Scientist: The target is a STAS domain-containing protein from Telmatospirillum: MDFEIKDFGGASELWLRGRLTFDANVTFRTIFETLGKKHGQRITADISGLDFIDSAGLGMLLLLKEASGDRLTLRSPRGQVNRLLSACHFHTIVPVTDWGDAAMEAGRDSRMCPAPGL

The starting design is an 88-residue minibinder: PVSFEDLSKEQQKKLLEEVKEIAKLRFAILKRKFGKSPDSESSKKAEKIYEKLFNQAKNDPELAEDFIQFFTGDPEELQELKENVAKQ

A model of the two together, with the target as the first chain:
């Protein structure tokens, strides 16, 4: 699993890529400690690059949510991640945006679908 | 390779219970590694999610394979668990 943290002076973006599983716990501890120290800061986790999440990975997101003072938002779940977050209604616990619309995943431009012009 | 659908209903139930217990143990390990005291709120939320997904896997065969993989996270470990259950 790979990550990038972008700091915007009051908000952070966390970009995750690969597989968020139990084996990623060492890497995620670095994320957790870095972002957990930013008290009161809003965190957006872009998960469009995640191919897979397991139960430990979901647990790590919950730990990050708590450490952020409940200011965590998830963005762009796809594939298996989308299916699991949808099945458990994870949006009722952590806000989720951009659920990886199939038209959005098919390309930058969704003119073939009845989506808003961008 | 043993598929979930090749297992008997009793073997399927045993596998689902085993993978759920693995998930709970792994989350307990994570809480300790991240320096968190046992947090009843985070533990309650994780437990509710695990129970919900476990019950969905029991009631919906189309979702069962996704949820078993979700609970184990490792295809080789999952295959070993399926084989162990199939031998019992």
């Amino acid at each position: 699993m790979d990550f990038e943290i972008k700091d915007f002076g009051g908000a952070s973006e966390l970009w995750l890529r690969g597989r968020l599983t139990f084996d990623a716990n060492v890497t995620f501890r670095t994320i957790f400690e870095t972002l957990g120290k930013k008290h009161g800061q809003r965190i957006t986790a872009d998960i469009s690059g995640l191919d897979f999440i397991d139960s430990a990975g979901l647990g790590m997101l919950l730990l990050l949510k708590e450490a952020s003072g409940d200011r965590l938002t998830l963005r762009s779940p796809r594939g298996q991640v989308n299916r699991l977050l949808s099945a458990c209604h994870f949006h009722t616990i952590v806000p989720v945006t951009d659920w990886g619309d199939a038209a959005m995943e098919a390309g930058r431009d969704s003119r073939m679908c009845p989506a808003p012009g961008l | 390779p043993v598929s979930f659908e090749d297992l008997s209903k009793e073997q399927q139930k045993k596998l689902l219970e085993e993978v759920k217990e693995i998930a709970k143990l792994r989350f307990a390990i994570l809480k300790r590694k991240f320096g968190k005291s046992p947090d009843s709120e985070s533990s309650k939320k994780a437990e509710k999610i695990y129970e919900k997904l476990f019950n969905q896997a029991k009631n919906d065969p189309e979702l069962a394979e996704d949820f078993i993989q979700f609970f184990t996270g490792d295809p080789e470990e999952l295959q070993e668990l399926k084989e162990n259950v199939a031998k019992q």

How does it sit?

Colleague: Binder helix 1 lies against target F22 and the patch around M60 and L63. Helix 2 reaches target L58, C88 and F90, while helix 3 meets target S55, R83 and L84. All structures and outcomes here are computed, not measured.

Scientist: The first trial changes the binder by I29L/L30G/F71N. I29 touches target F22, L30 touches F22, N25, A56 and M60, and F71's backbone hydrogen-bonds to S55.

Colleague: It is predicted to bind much worse, and no reliable binding arrangement emerges. Glycine probably empties a hydrophobic contact and loosens helix 1, though the changes are not separated.

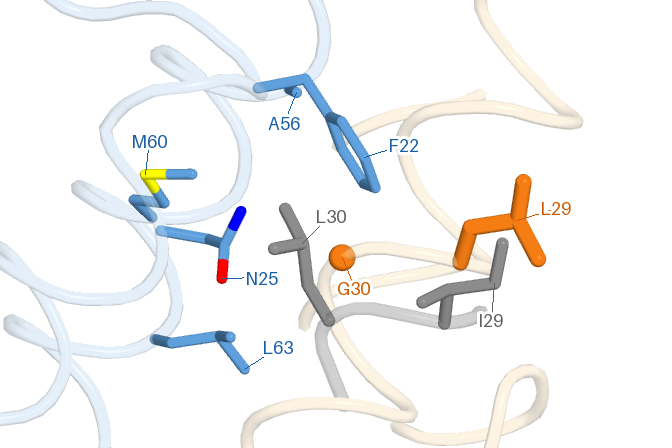
L30G and I29L near target F22, N25, A56 and M60, with old side chains gray, new ones orange and target residues blue. Throughout, dashed lines are the polar contacts of just the one model drawn; a bond that most other predictions lack is treated as absent in the text.

Scientist: What about S42A/K45Q/T72S? S42 hydrogen-bonds to target E66, K45 touches I93 near the positive K65, and T72 grazes D54.

Colleague: The modelled interaction gets stronger, making this the running best. A42 rests on target L62 and L63 and bonds to E66 through its backbone. Q45 touches L62 and I93, while S72 has no lasting contact. Added hydrophobic contact and less charge repulsion may both help.

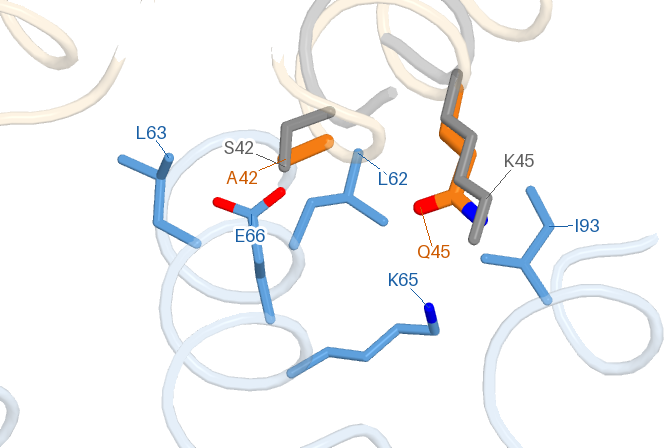
S42A and K45Q near target L62, L63, K65, E66 and I93.

Scientist: Next is F27V/Y50I/F70K. F27 lies on target G59 and L63, and Y50 hydrogen-bonds to S55's backbone. F70 covers D54, S55, L58 and L84, with a backbone bond to S55.

Colleague: This is far less likely to bind, by the model. V27 only brushes target S55, I50 loses the hydrogen bond, and K70 touches Q80 instead. Removing these rings probably strips away too much packing.

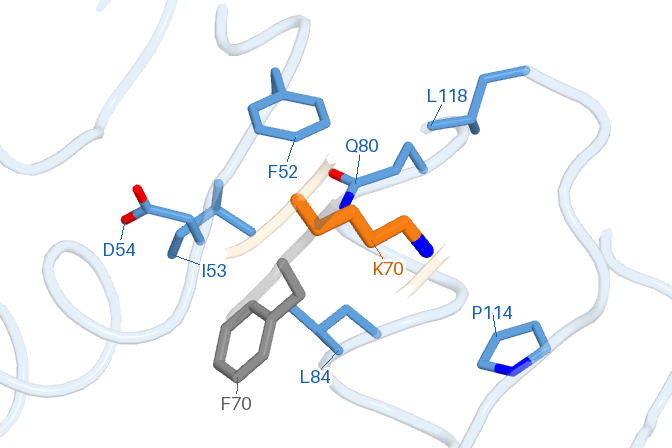
F70K near target F52, D54, Q80 and L84.

Scientist: And E41Q, in helix 2? E41's backbone hydrogen-bonds to target E66.

Colleague: Predicted binding is about the same, so the running best stays. Q41 keeps the bond, which needs no particular side chain.

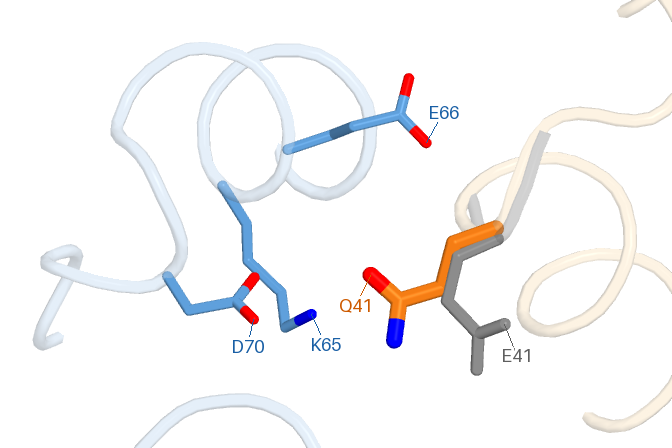
E41Q near target K65, E66 and D70.

Scientist: Take A23L/F27V/I49F. A23 grazes target S55, F27 touches G59 and L63, and I49 sits against L58, C88, F90 and I93.

Colleague: The modelled interaction gets much weaker. L23 meets target S55, but V27 has no stable contact and F49 loses I93. Valine may be too short at 27, and the ring at 49 may displace helix 2, whose K52 and L53 also lose contacts.

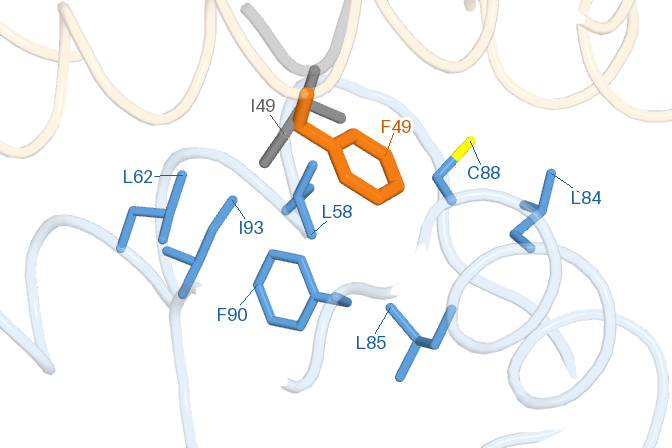
I49F near target L58, C88, F90 and I93.

Scientist: How about R26I/K52P/D66E? R26 leans on target F22, K52 touches C88, and D66 forms a salt bridge with R83.

Colleague: Binding is predicted to be much worse. I26 shifts to target A56, P52 touches C88 and H89, and E66 keeps the bridge. Proline may distort helix 2, and losing the F22 contact could add to the cost.

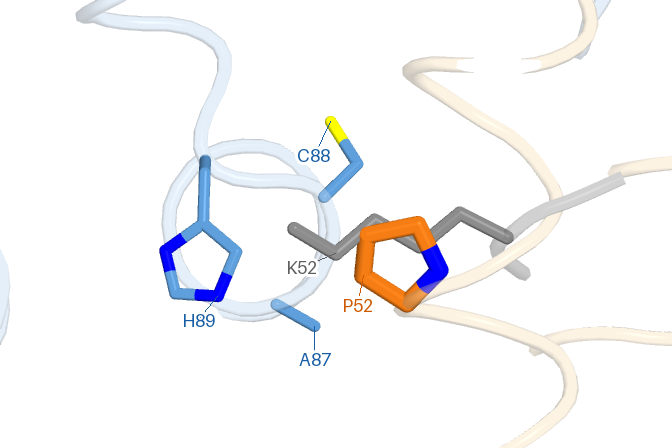
K52P near target A87, C88 and H89.

Scientist: Now R26F/K33Y/F70W. R26 touches target F22, K33 hydrogen-bonds to N25 and through its backbone to R29, and F70 spans D54, S55, L58 and L84.

Colleague: By the model, it is much less likely to bind. F26 hardly reaches target F22, and Y33 touches N25 without either hydrogen bond. W70 keeps its contacts and adds a bond to D54's backbone. The bulkier rings may disturb the fit, since binder L30, I49 and F67 each lose a contact.

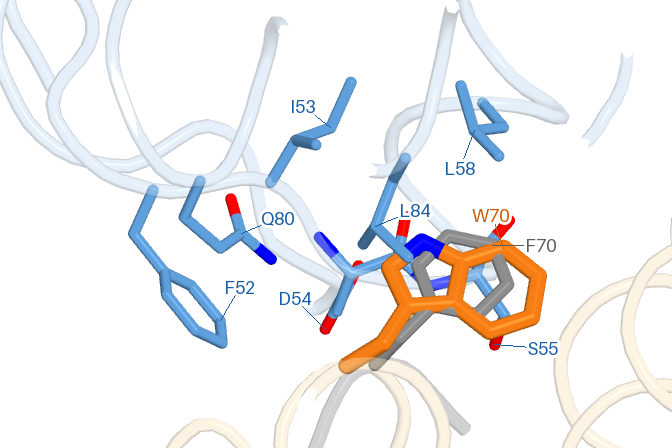
F70W near target D54, S55, L58 and L84.

Scientist: What of K36V/I49V/D66E? K36, in a loop, touches target F32 and L63 and pairs with E66. I49 contacts L58, C88, F90 and I93, and D66 pairs with R83.

Colleague: This is predicted to bind better and becomes the running best. V36 keeps only target L63, V49 keeps C88 and F90, and binder E66 still pairs with R83. The contacts shrink, so they don't explain the gain.

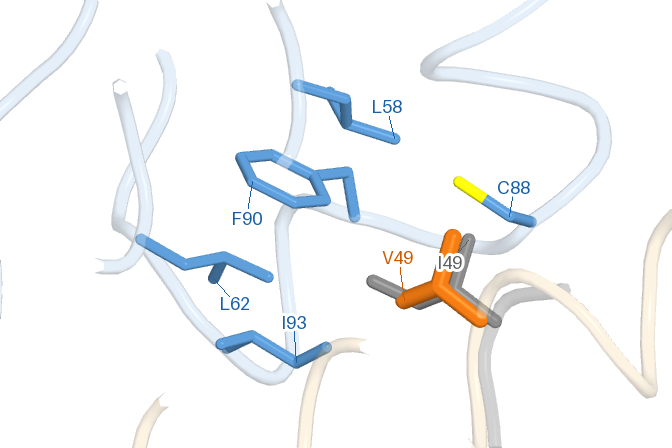
I49V near target L58, C88, F90 and I93.

Scientist: Then L30F alone, replacing the leucine against target F22, N25, A56 and M60?

Colleague: The modelled interaction weakens sharply. F30 touches target N25, F28, M60 and L63, leaving F22 and A56, while binder F34 loses M60 and L63. The larger ring appears to crowd out its neighbour.

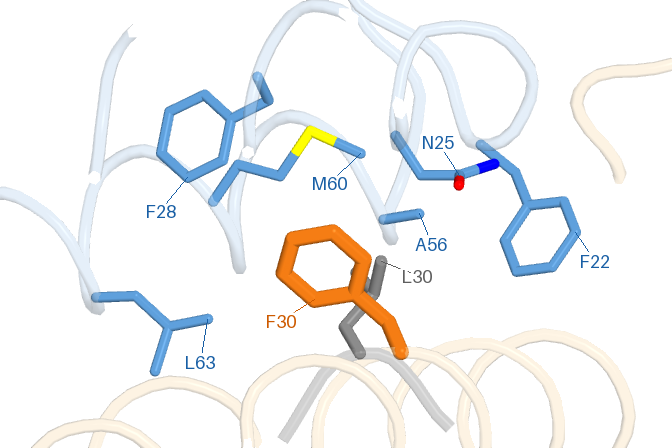
L30F near target F22, N25, F28, M60 and L63.

Scientist: Consider R26I/F34Q/Q56M. R26 touches target F22, F34 covers F28, R29, F32, M60 and L63, and Q56 hydrogen-bonds to A87's backbone.

Colleague: It is far less likely to bind, by the model. I26 still touches target F22, and M56 meets A87 without the bond. Q34 bonds to N25's backbone but loses F32 and M60. A polar amide probably suits this hydrophobic patch poorly, though all three changes could contribute.

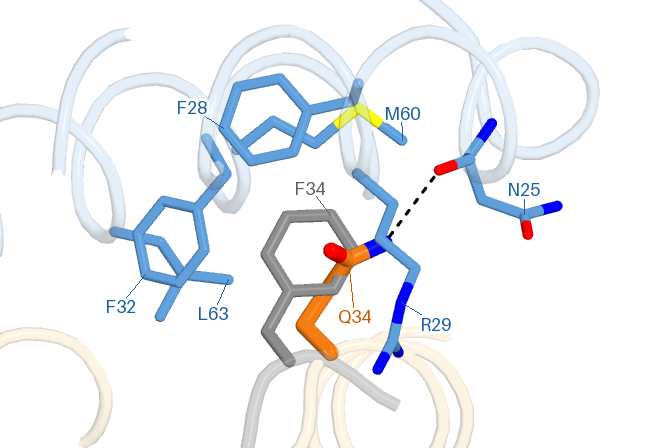
F34Q near target N25, F28, R29, F32 and M60.

Scientist: And K31I? K31 only skims target L63.

Colleague: The predicted interaction is essentially unchanged, and the change is not kept. I31 also skims L63, so this position seems peripheral.

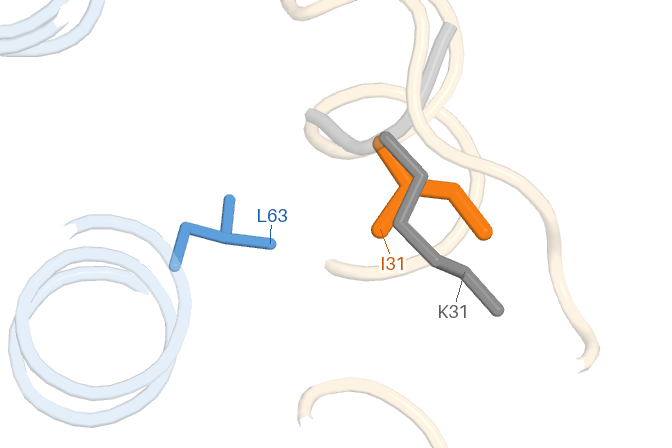
K31I near target L63.

Scientist: Next, L53F/Q56H/F70L. L53 touches target A87 and C88, Q56 bonds to A87's backbone, and F70 lies across D54, S55, L58 and L84.

Colleague: It is predicted to bind worse. F53 touches target L58, L84 and C88, and H56 keeps the hydrogen bond. L70 retains L84 and the S55 backbone bond and gains F52, but loses its other packing. Leucine may fill this site less well than phenylalanine.

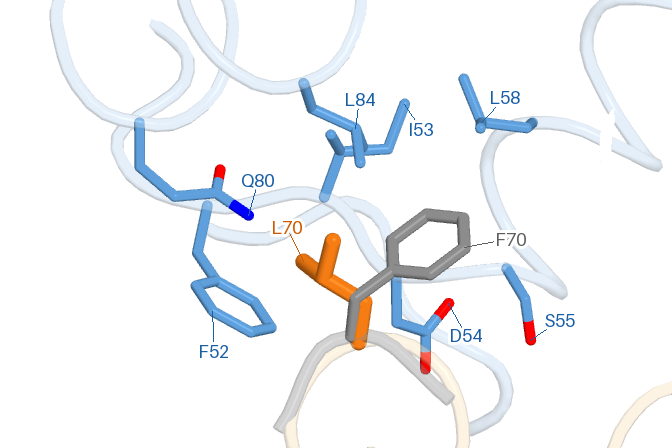
F70L near target F52, S55, L58 and L84.

Scientist: What does A23L/F27L/K33D do? A23 grazes target S55, F27 rests on G59 and L63, and K33 touches N25 with a backbone bond to R29.

Colleague: The modelled interaction gets much weaker, although D33 forms a salt bridge with target R29. L23 still only grazes S55, and L27 has no persistent contact. As with valine, position 27 seems to miss the ring's reach, but that is not isolated.

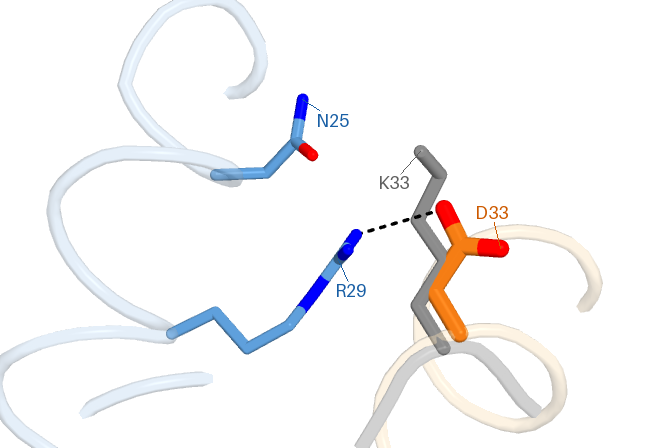
K33D near target N25 and R29.

Scientist: And G73P, in the loop after helix 3? G73 lightly touches target D54.

Colleague: It is about equally likely to bind, by the model, so G73 stays. P73 meets target F52 and D54, but binder F71 loses its backbone bond to S55. These effects may cancel.

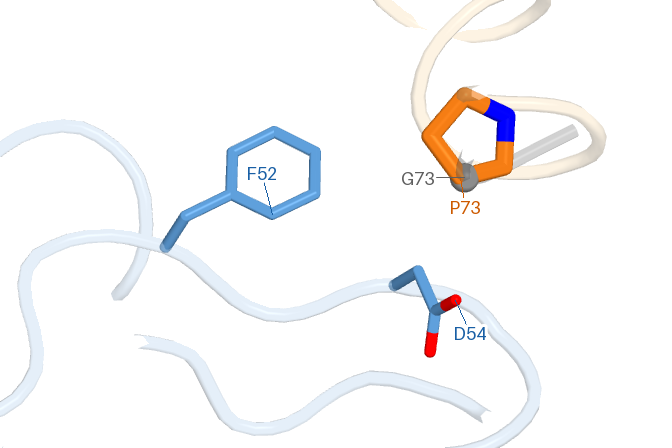
G73P near target F52 and D54.

Scientist: Now F34I/Q69I/F70R. F34 covers target F28, R29, F32, M60 and L63, Q69 brushes F52, and F70 covers D54, S55, L58 and L84.

Colleague: Predicted binding is worse. I34 keeps only target F28 and R29, I69 makes no lasting contact, and R70 turns to F52 and Q80. Both hydrophobic patches lose cover, a plausible cause.

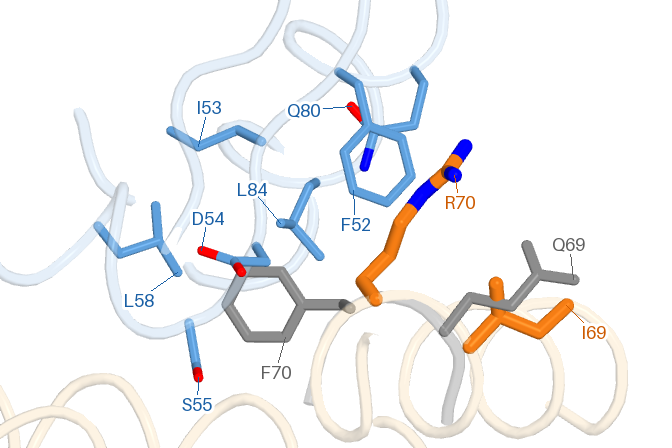
F70R and Q69I near target F52, S55, Q80 and L84.

Scientist: What about F70K alone, replacing that ring on target D54, S55, L58 and L84?

Colleague: The modelled interaction gets weaker. K70 touches target F52 and sits near the positive R83, and the backbone bonds from binder 70 and 71 to S55 disappear. Lost packing and repulsion probably both matter.

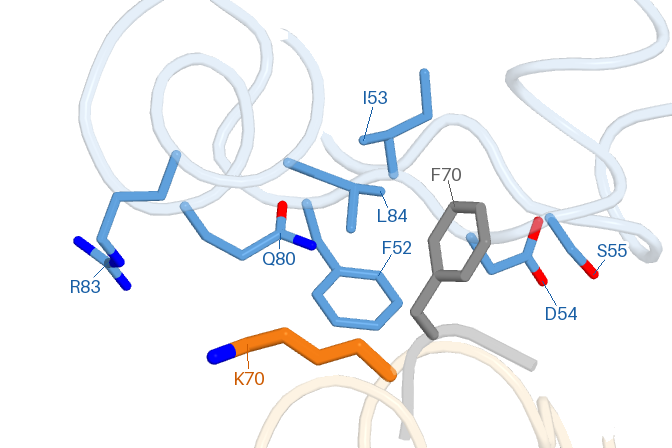
F70K near target F52, S55, R83 and L84.

Scientist: And R26E, where the arginine leans on target F22?

Colleague: That is less likely to bind, by the model. E26 still touches target F22 but lies near the negative D54, and binder F71 loses its S55 bond. Repulsion may contribute, although the neutral replacements, made alongside other changes, also fared poorly.

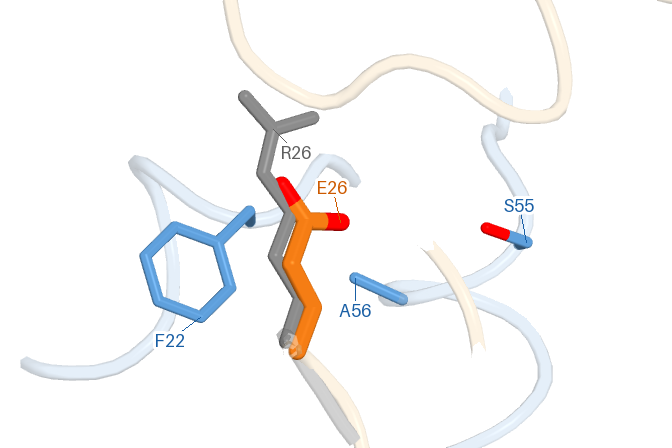
R26E near target F22, S55 and A56.

Scientist: How about S72A? S72, in helix 3, has no stable target contact.

Colleague: It is predicted to bind better and becomes the running best. A72 has no stable contact either, but binder F70 now also touches target I53. Alanine favors helices, so it may steady this one.

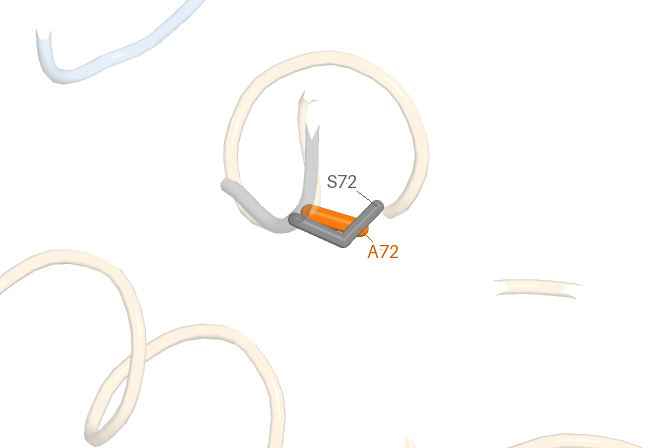
S72A, with no target residue close enough to be drawn.

Scientist: Which design is best overall?

Colleague: The one carrying K36V/S42A/K45Q/I49V/D66E/T72A, predicted to bind far better than the start, with a confidently modelled interface: PVSFEDLSKEQQKKLLEEVKEIAKLRFAILKRKFGVSPDSEASKQAEKVYEKLFNQAKNDPELAEEFIQFFAGDPEELQELKENVAKQ

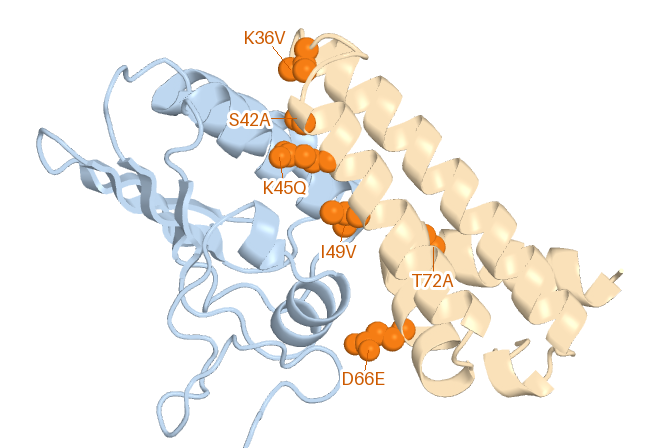
The final complex, target pale blue and binder pale orange, with side chains that differ from the start as orange spheres.

Scientist: So what does this target want from a binder?

Colleague: The predictions favor a close hydrophobic fit: leucine at binder 30 against target F22 and M60, and phenylalanine at 70 over S55, L58 and L84. Phenylalanines at 27 and 34 also appear to carry the interface around target L63, though neither was changed alone. Arginine suits binder 26, and alanine suits 72.

With evidence only from combined changes, they also favor alanine at binder 42, neutral glutamine at 45, valines at 36 and 49, and an acid at 66 facing target R83. They argue against a ring at binder 30, like charges near target D54 or R83, and losing the backbone bonds to S55. Glycine at binder 30 and proline at 52 are probably best avoided too.